The target was an acyltransferase from Prevotellaceae: MRLIGIKIGKNAHIGANVTITMNCVLLTHYLTPHKDGNLTYDTGKLTIGNDVFIGANSVIATPVTIGDNVVIAAGSVVTRNIPSNCLVGGVPARVLRNFVVDK

The starting binder was a nanobody: QVQLQESGGGLVQAGGSLRLSCAASGRTSSLYIMGWFRQAPGKEREFVAAVNLRSGKRYYADSVKGRFTISRDNAKNTVFLQMNSLKPEDTAVYYCAGSRLPMPILLEGEVDYWGKGTQVTVSS

Here is the predicted structure of the unmutated complex.
């Protein structure tokens, strides 16, 4: 049985021990502009690793890869991939602190 | 409903070691993570180490990597902080902290229970 906090169709993979708190928005789609002036509605894959905590009122604003052992502070807007073993926060979110995980 | 009690603080020479203990009592089954913060005079309280009580995973601030080890005794609801190779900058009041939320490190704003703190002083 997988532990996930939010179901997200087939365009997302969420690892074990992921906590997504209230009022979070996680996007798997985006618009792609082209040189001929057309827009396409494209789908990316949202990947969230293991042991991730997403603070309240946070937005994953585009399909990104989020590593393992990540804390996203409340009210953050994530626009880029997040490496493992860090705390991120802000609008746009940036790495605020790295930490060490002992195996 | 959960009480945290630290012990083991004191005075030690630089390069020495200390072991802090934190005993949890009350409704301890609600805790997901326990750990340690510290506050030096004139500085903000900072994360030191944490252990997830469900998985046993351990997390450390970069500043203590390789020198501090967090561990637990599930039978006694006790968490330990072994501090080796102590430096004067490790001088602080050390606080035990616990949370009902399963997060990798403890965020100060998400701590549900605090201990009273124990002084650690490292002399040069």
């Amino acid at each position: 049985m997988r532990l996930i906090g939010i179901k997200i169709g087939k365009n997302a993979h969420i690892g074990a021990n992921v906590t997504i708190t209230m009022n979070c928005v996680l996007l798997t789609h985006y618009l792609t502009p082209h040189k001929d002036g057309n827009l396409t509605y494209d789908t990316g894959k949202l990947t969230i690793g293991n042991d991730v905590f997403i603070g309240a009122n946070s937005v994953i604003a585009t399909p990104v890869t989020i590593g393992d052992n990540v804390v996203i502070a409340a009210g953050s807007v994530v626009t880029r991939n997040i490496p493992s073993n860090c705390l991120v926060g802000g609008v746009p979110a940036r790495v605020l602190r790295n930490f060490v995980v002992d195996k | 409903q959960v009480q945290l009690q630290e012990s083991g603080g004191g005075l030690v020479q630089a390069g020495g070691s200390l072991r802090l203990s934190c005993a949890a009592s009350g409704r301890t089954s609600s805790l997901y993570i326990m750990g340690w913060f510290r506050q030096a005079p004139g500085k903000e309280r900072e994360f030191v180490a944490a252990v997830n009580l469900r998985s046993g995973k351990r997390y450390y601030a970069d500043s203590v990597k390789g020198r501090f080890t967090i561990s637990r005794d599930n039978a006694k609801n006790t968490v330990f902080l072994q501090m080796n190779s102590l430096k004067p900058e490790d001088t602080a009041v050390y606080y035990c902290a616990g949370s009902r939320l399963p997060m990798p490190i403890l965020l100060e704003g998400e701590v549900d229970y605090w201990g009273k703190g124990t002084q650690v002083t490292v002399s040069s």

The site was a largely hydrophobic stretch of target strands, including Phe53, Val71, Leu87 and Phe99, with Asp51, Asn69 and Asp102 in loops. The nanobody's CDR3 covered the hydrophobic patch, while CDR2 and the adjoining framework met the polar residues and the segment from Phe99 to Asp102. Numbering is sequential along each chain, not by an antibody scheme. All structures and outcomes here were computed, and none was measured.

The first mutant changed arginine 58 to lysine and tyrosine 59 to phenylalanine in CDR2, and isoleucine 105 to tyrosine in CDR3. The arginine had formed a salt bridge and a backbone hydrogen bond with target Asp102, the tyrosine had touched Asn69, Phe99 and Val101, and the isoleucine had also met Phe99. The combination was predicted to be severely damaging. No reliable pose emerged, so the cause remained unresolved.

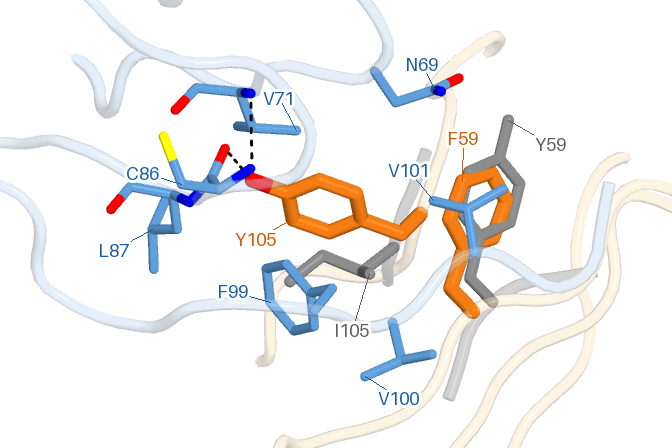
Isoleucine 105 to tyrosine and tyrosine 59 to phenylalanine, with old side chains gray, new ones orange, and target residues including Asn69 and Phe99 blue. Here and below, any dashes link polar atoms that lie close in one sampled model; the text follows the consensus of the predictions, so the two can differ.

Within CDR3, leucine 101 to serine was paired with isoleucine 105 to alanine; the original residues rested on target Phe53 and Phe99, respectively. This mutant scored above the start and became the baseline. Both smaller residues kept their partners. Binder Pro104 exchanged target Phe99 for Asp51 and Val70, and binder Leu107 reached target Ala73, suggesting that reduced bulk let the loop settle differently.

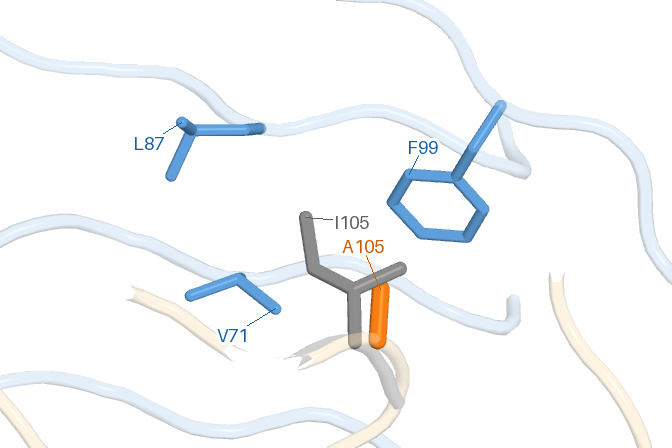
Isoleucine 105 to alanine beside target Val71, Leu87 and Phe99.

Next came tyrosine 32 to asparagine in CDR1, with methionine 103 to isoleucine and glycine 109 to glutamate in CDR3. The tyrosine had touched target Arg2 and the methionine Phe53, while the glycine had no stable partner. Binding was predicted to be far weaker, and the nanobody could not be placed with confidence.

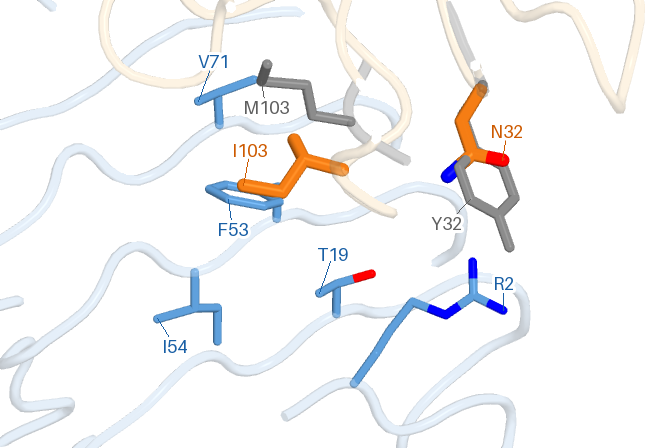
Methionine 103 to isoleucine and tyrosine 32 to asparagine, overlaid on the earlier pose near target Arg2 and Phe53.

Tyrosine 32 to asparagine and methionine 103 to isoleucine were then combined with serine 101 to leucine, at another contact with target Phe53. The result scored below the baseline. Both CDR3 residues still met Phe53, but binder Asn32 lost target Arg2, Lys57 lost target Val101, and Pro104 lost target Asp51 and Val70. The surviving pose hinted that the glutamate had hurt the previous mutant, although the leucine might instead have helped this one.

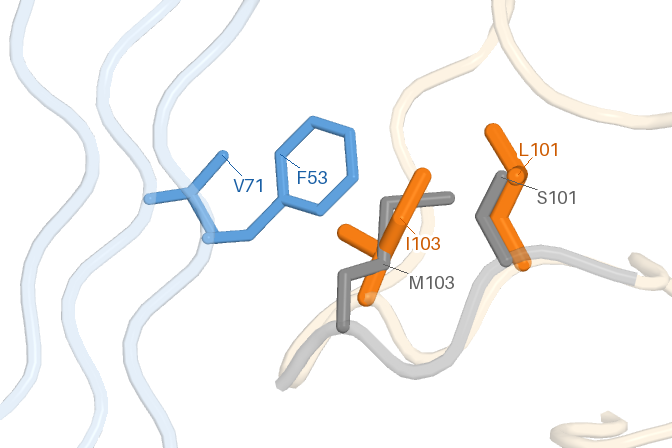
Methionine 103 to isoleucine and serine 101 to leucine beside target Phe53 and Val71.

On its own, tyrosine 32 to asparagine removed the ring that lay against target Arg2. It was computed to be unfavorable. That contact disappeared, as did the one between binder Pro104 and target Val70. Binder Phe47 reached target Phe99 and binder Tyr59 gained a hydrogen bond to target Asn69, apparently without compensating.

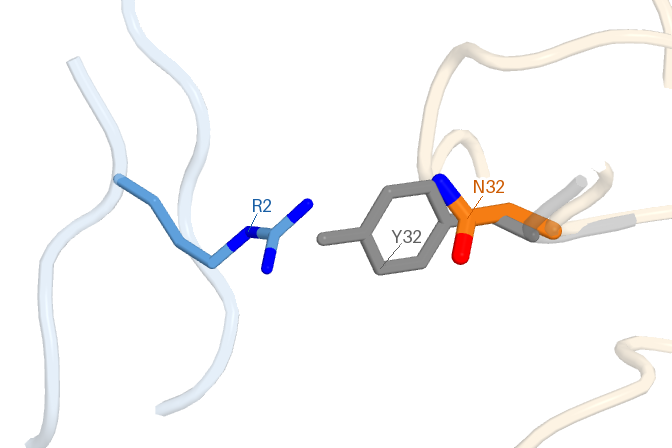
Tyrosine 32 to asparagine beside target Arg2.

Another mutant changed arginine 58 to valine, serine 101 to aspartate and proline 104 to tryptophan. On the target, the arginine had engaged Asp102, the serine Phe53, and the proline Asp51, Asn69, Val70 and Val71. It scored far below the baseline and gave no dependable pose. A lost salt bridge, a charge beside an aromatic ring, or crowding by tryptophan could each have contributed.

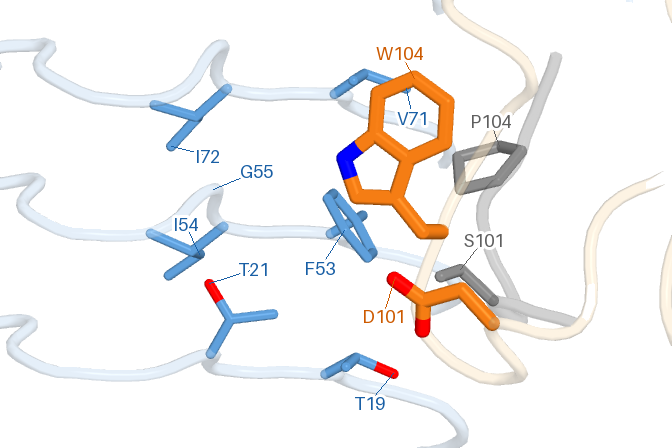
Proline 104 to tryptophan and serine 101 to aspartate, overlaid on the earlier pose near target Phe53 and Val71.

Arginine 58 to histidine and tyrosine 59 to leucine altered the CDR2 contacts with target Asp102, Asn69, Phe99 and Val101, while proline 102 to serine altered a CDR3 contact with Arg2. Together they were predicted to diminish binding sharply. The complex was too uncertain to interpret, though a shorter, mostly neutral histidine would probably pair poorly with aspartate.

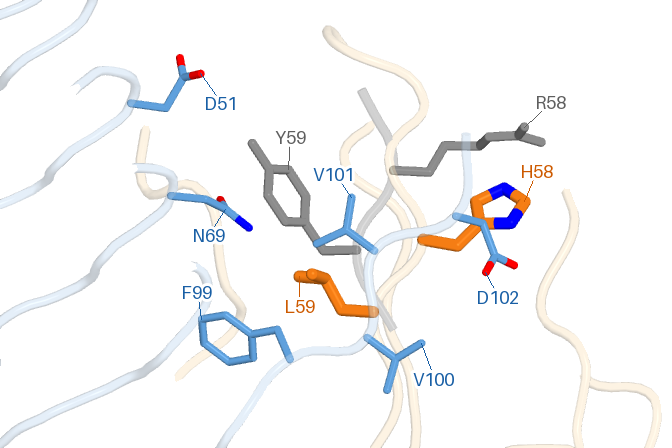
Tyrosine 59 to leucine and arginine 58 to histidine near target Asn69, Phe99 and Asp102.

Aromatic rings entered CDR3 with serine 101 to tyrosine, alanine 105 to tyrosine and leucine 107 to phenylalanine. The serine had touched target Phe53, the alanine Phe99, and the leucine Val71, Ala73 and Leu87. This mutant was predicted to bind more weakly. Binder Phe107 kept its partners, and Tyr105 added target Val71 and a hydrogen bond to Arg97. However, binder Tyr101 left target Phe53, Tyr59 left target Asn69 and Pro104 left target Val70, so the rings may have shifted the fit.

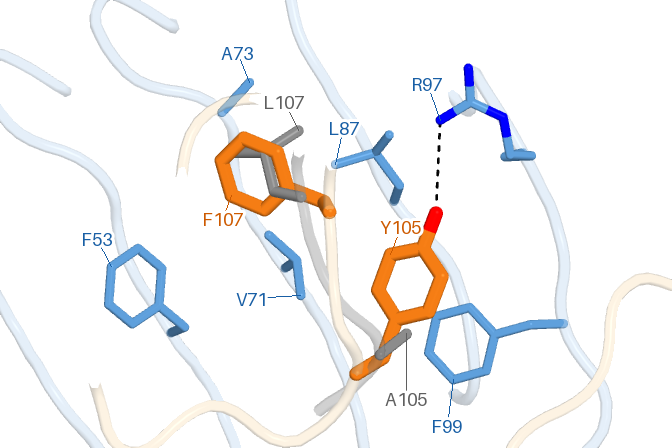
Leucine 107 to phenylalanine and alanine 105 to tyrosine among target Val71, Leu87, Arg97 and Phe99.

Tyrosine 32 to alanine trimmed the CDR1 side chain that touched target Arg2. It was predicted to be advantageous and joined the baseline. Alanine made no lasting target contact. Since asparagine had also lost Arg2, with the opposite outcome, that loss explained neither result.

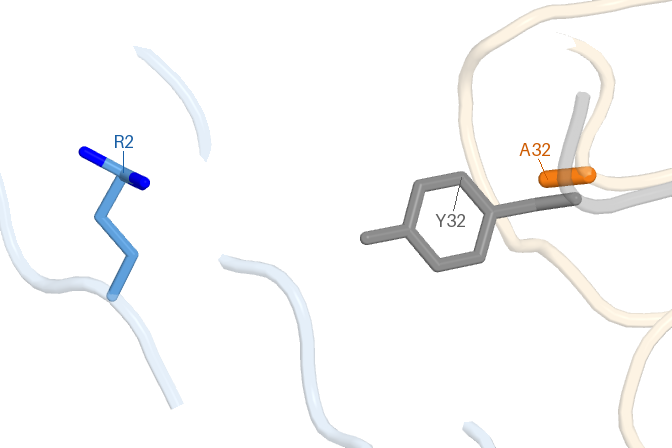
Tyrosine 32 to alanine beside target Arg2.

The next mutant combined isoleucine 33 to aspartate in CDR1, arginine 54 to lysine in CDR2, and serine 101 to leucine. The first two positions had no steady partners, and the serine by now only grazed target Phe53. Predicted to bind more tightly, this became the baseline. The restored leucine sat against Phe53, a plausible hydrophobic gain, while binder Asp33 and Lys54 made no consistent contact. No replacement could be credited individually.

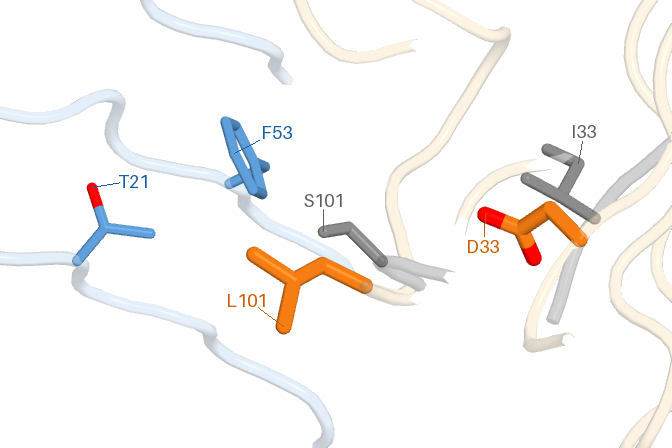
Serine 101 to leucine and isoleucine 33 to aspartate with target Thr21 and Phe53.

Arginine 58 to tyrosine came with methionine 103 to proline and leucine 106 to glutamine. The arginine had paired with target Asp102 and the methionine with Phe53; the CDR3 leucine had no regular partner. The set was computed to be highly unfavorable, with no convincing placement. Losing the charge or constraining the loop with proline might have been responsible.

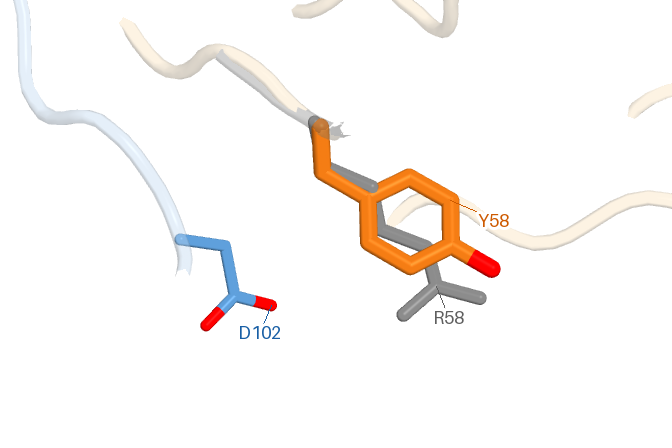
Arginine 58 to tyrosine, overlaid on the earlier pose beside target Asp102.

Leucine 101 to arginine, proline 104 to arginine and leucine 107 to histidine changed residues that together covered target Phe53, Val71, Leu87, Phe99 and their neighbors. The mutant scored far below the baseline and lacked a well-defined pose. Burying charged or polar groups on this greasy surface was probably costly.

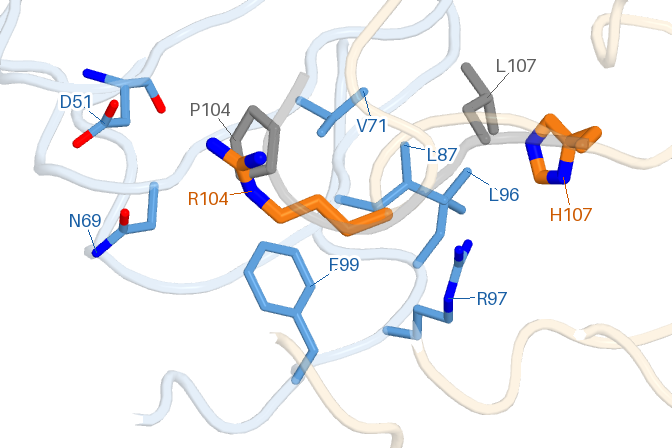
Proline 104 to arginine and leucine 107 to histidine, overlaid on the earlier pose near target Val71, Leu87 and Phe99.

Arginine 58 to lysine, opposite target Asp102, was then joined by leucine 106 to phenylalanine and leucine 107 to aspartate. Only the latter leucine had steady contacts, with target Val71, Ala73 and Leu87. Much weaker binding was predicted, and the arrangement was uncertain. A carboxylate on that nonpolar patch was a likely liability, though it was not tested alone.

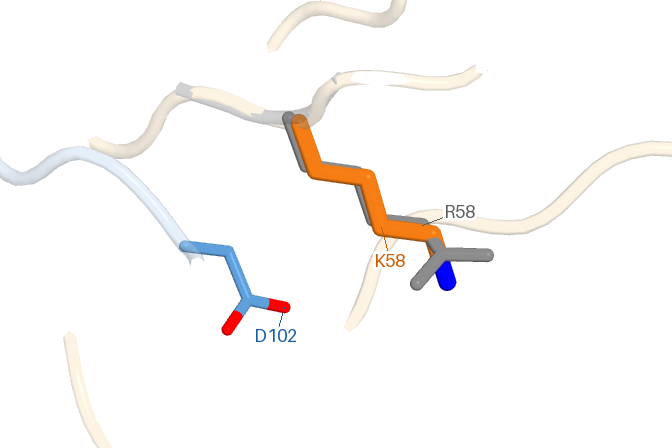
Arginine 58 to lysine, overlaid on the earlier pose beside target Asp102.

Alanine 105 to glutamine changed only the small residue facing target Phe99. It was predicted to be very damaging and left no trustworthy pose. Size alone seemed an insufficient explanation, since isoleucine and tyrosine had each been accommodated in some modelled complexes; the polar amide may have suited the phenyl ring poorly.

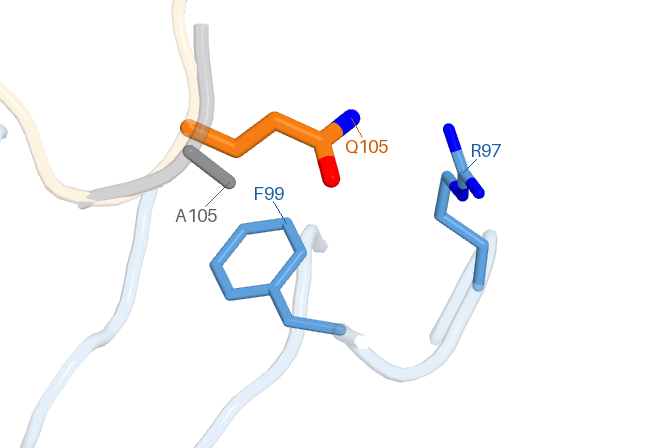
Alanine 105 to glutamine near target Arg97 and Phe99.

Proline 104 to tyrosine replaced the residue nestled among target Asp51, Asn69, Val70, Val71 and, in this baseline, Phe99. The mutant scored far below the baseline, with no clear binding mode. Proline's compact ring and restricted backbone probably fitted this spot in a way tyrosine could not.

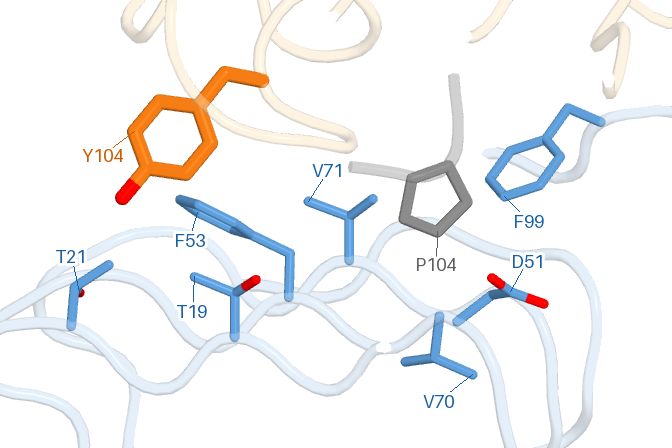
Proline 104 to tyrosine, overlaid on the earlier pose among target Asp51, Phe53, Val71 and Phe99.

Tyrosine 59 to aspartate exchanged the CDR2 ring lying against target Asn69, Phe99 and Val101. It was predicted to diminish binding greatly, and no secure pose was found. Aspartate presumably sacrificed nonpolar packing while bringing negative charge toward an already acidic region.

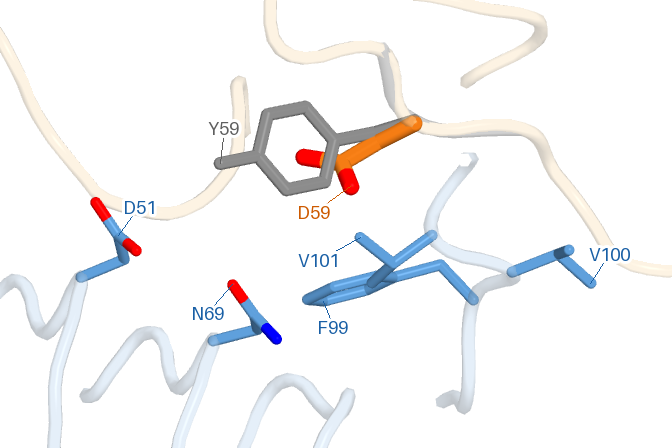
Tyrosine 59 to aspartate, overlaid on the earlier pose near target Asp51, Asn69, Phe99 and Val101.

Also in CDR2, lysine 57 to tyrosine replaced a residue that formed a salt bridge with target Asp51, hydrogen-bonded to Asn69 and touched Val101. This was computed to be strongly unfavorable. Tyrosine touched the same residues and hydrogen-bonded to Asp51, but the salt bridge and the bond to Asn69 were gone, and binder Tyr59 and Pro104 lost some packing. The positive charge therefore appeared important.

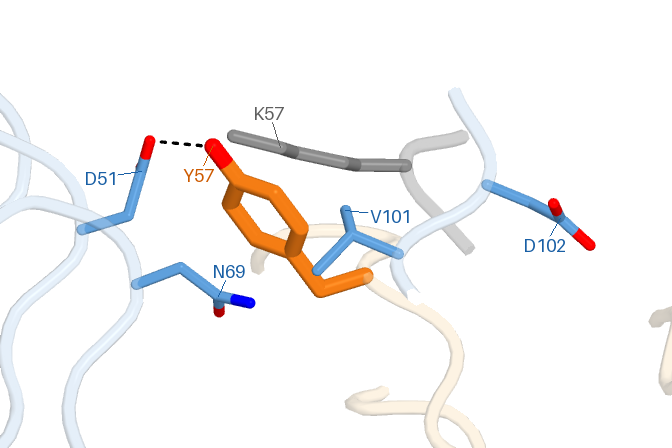
Lysine 57 to tyrosine beside target Asp51, Asn69 and Val101.

Alanine 105 to valine and glutamate 110 to serine altered CDR3 contacts with target Phe99 and Phe53, respectively. The pair was predicted to bind much more weakly. Valine added target Val71, but serine lost Phe53, binder Pro104 lost target Val70, and binder Leu107 lost target Ala73. Either replacement could have unsettled the loop.

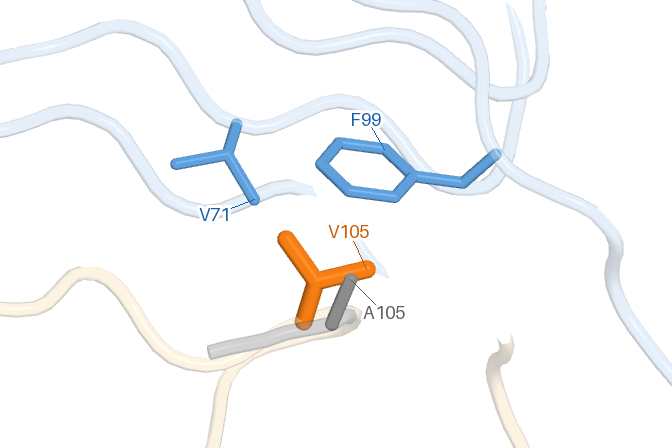
Alanine 105 to valine beside target Val71 and Phe99.

The best design carried tyrosine 32 to alanine, isoleucine 33 to aspartate, arginine 54 to lysine and isoleucine 105 to alanine, with leucine restored at 101. It scored far above the start, and its interface was predicted with moderate confidence.

Its sequence was: QVQLQESGGGLVQAGGSLRLSCAASGRTSSLADMGWFRQAPGKEREFVAAVNLKSGKRYYADSVKGRFTISRDNAKNTVFLQMNSLKPEDTAVYYCAGSRLPMPALLEGEVDYWGKGTQVTVSS

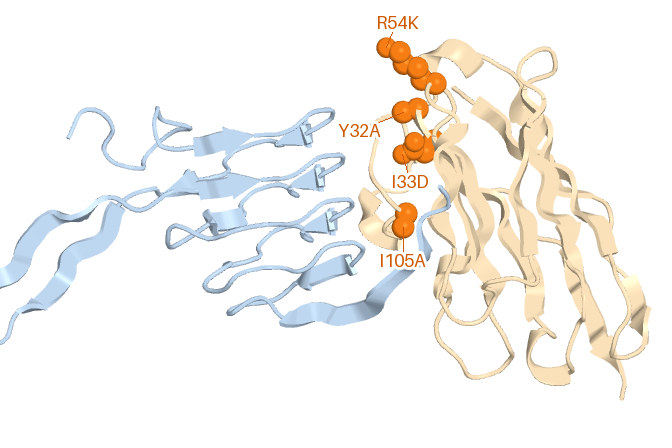
The final complex, with the target pale blue, the binder pale orange, and side chains differing from the start as orange spheres.

Overall, the predictions favored a binder that met the target's acidic loops with positive charge and its strands with nonpolar side chains. In CDR2, that meant Lys57 opposite target Asp51, the Tyr59 ring against target Phe99 and Val101, and probably Arg58 opposite target Asp102, although the arginine was never replaced alone. Framework Tyr60 added a backbone hydrogen bond to target Val100. In CDR3, they favored compact Pro104 and Ala105, with less direct evidence for Leu101, Met103 and Glu110 around target Phe53 and for Leu107 on target Val71, Ala73 and Leu87. At binder position 32, alanine was preferred to tyrosine or asparagine, for unclear reasons. The predictions argued against removing the CDR2 salt bridges, crowding CDR3 with large rings, or putting polar groups at binder positions 104, 105 and 107.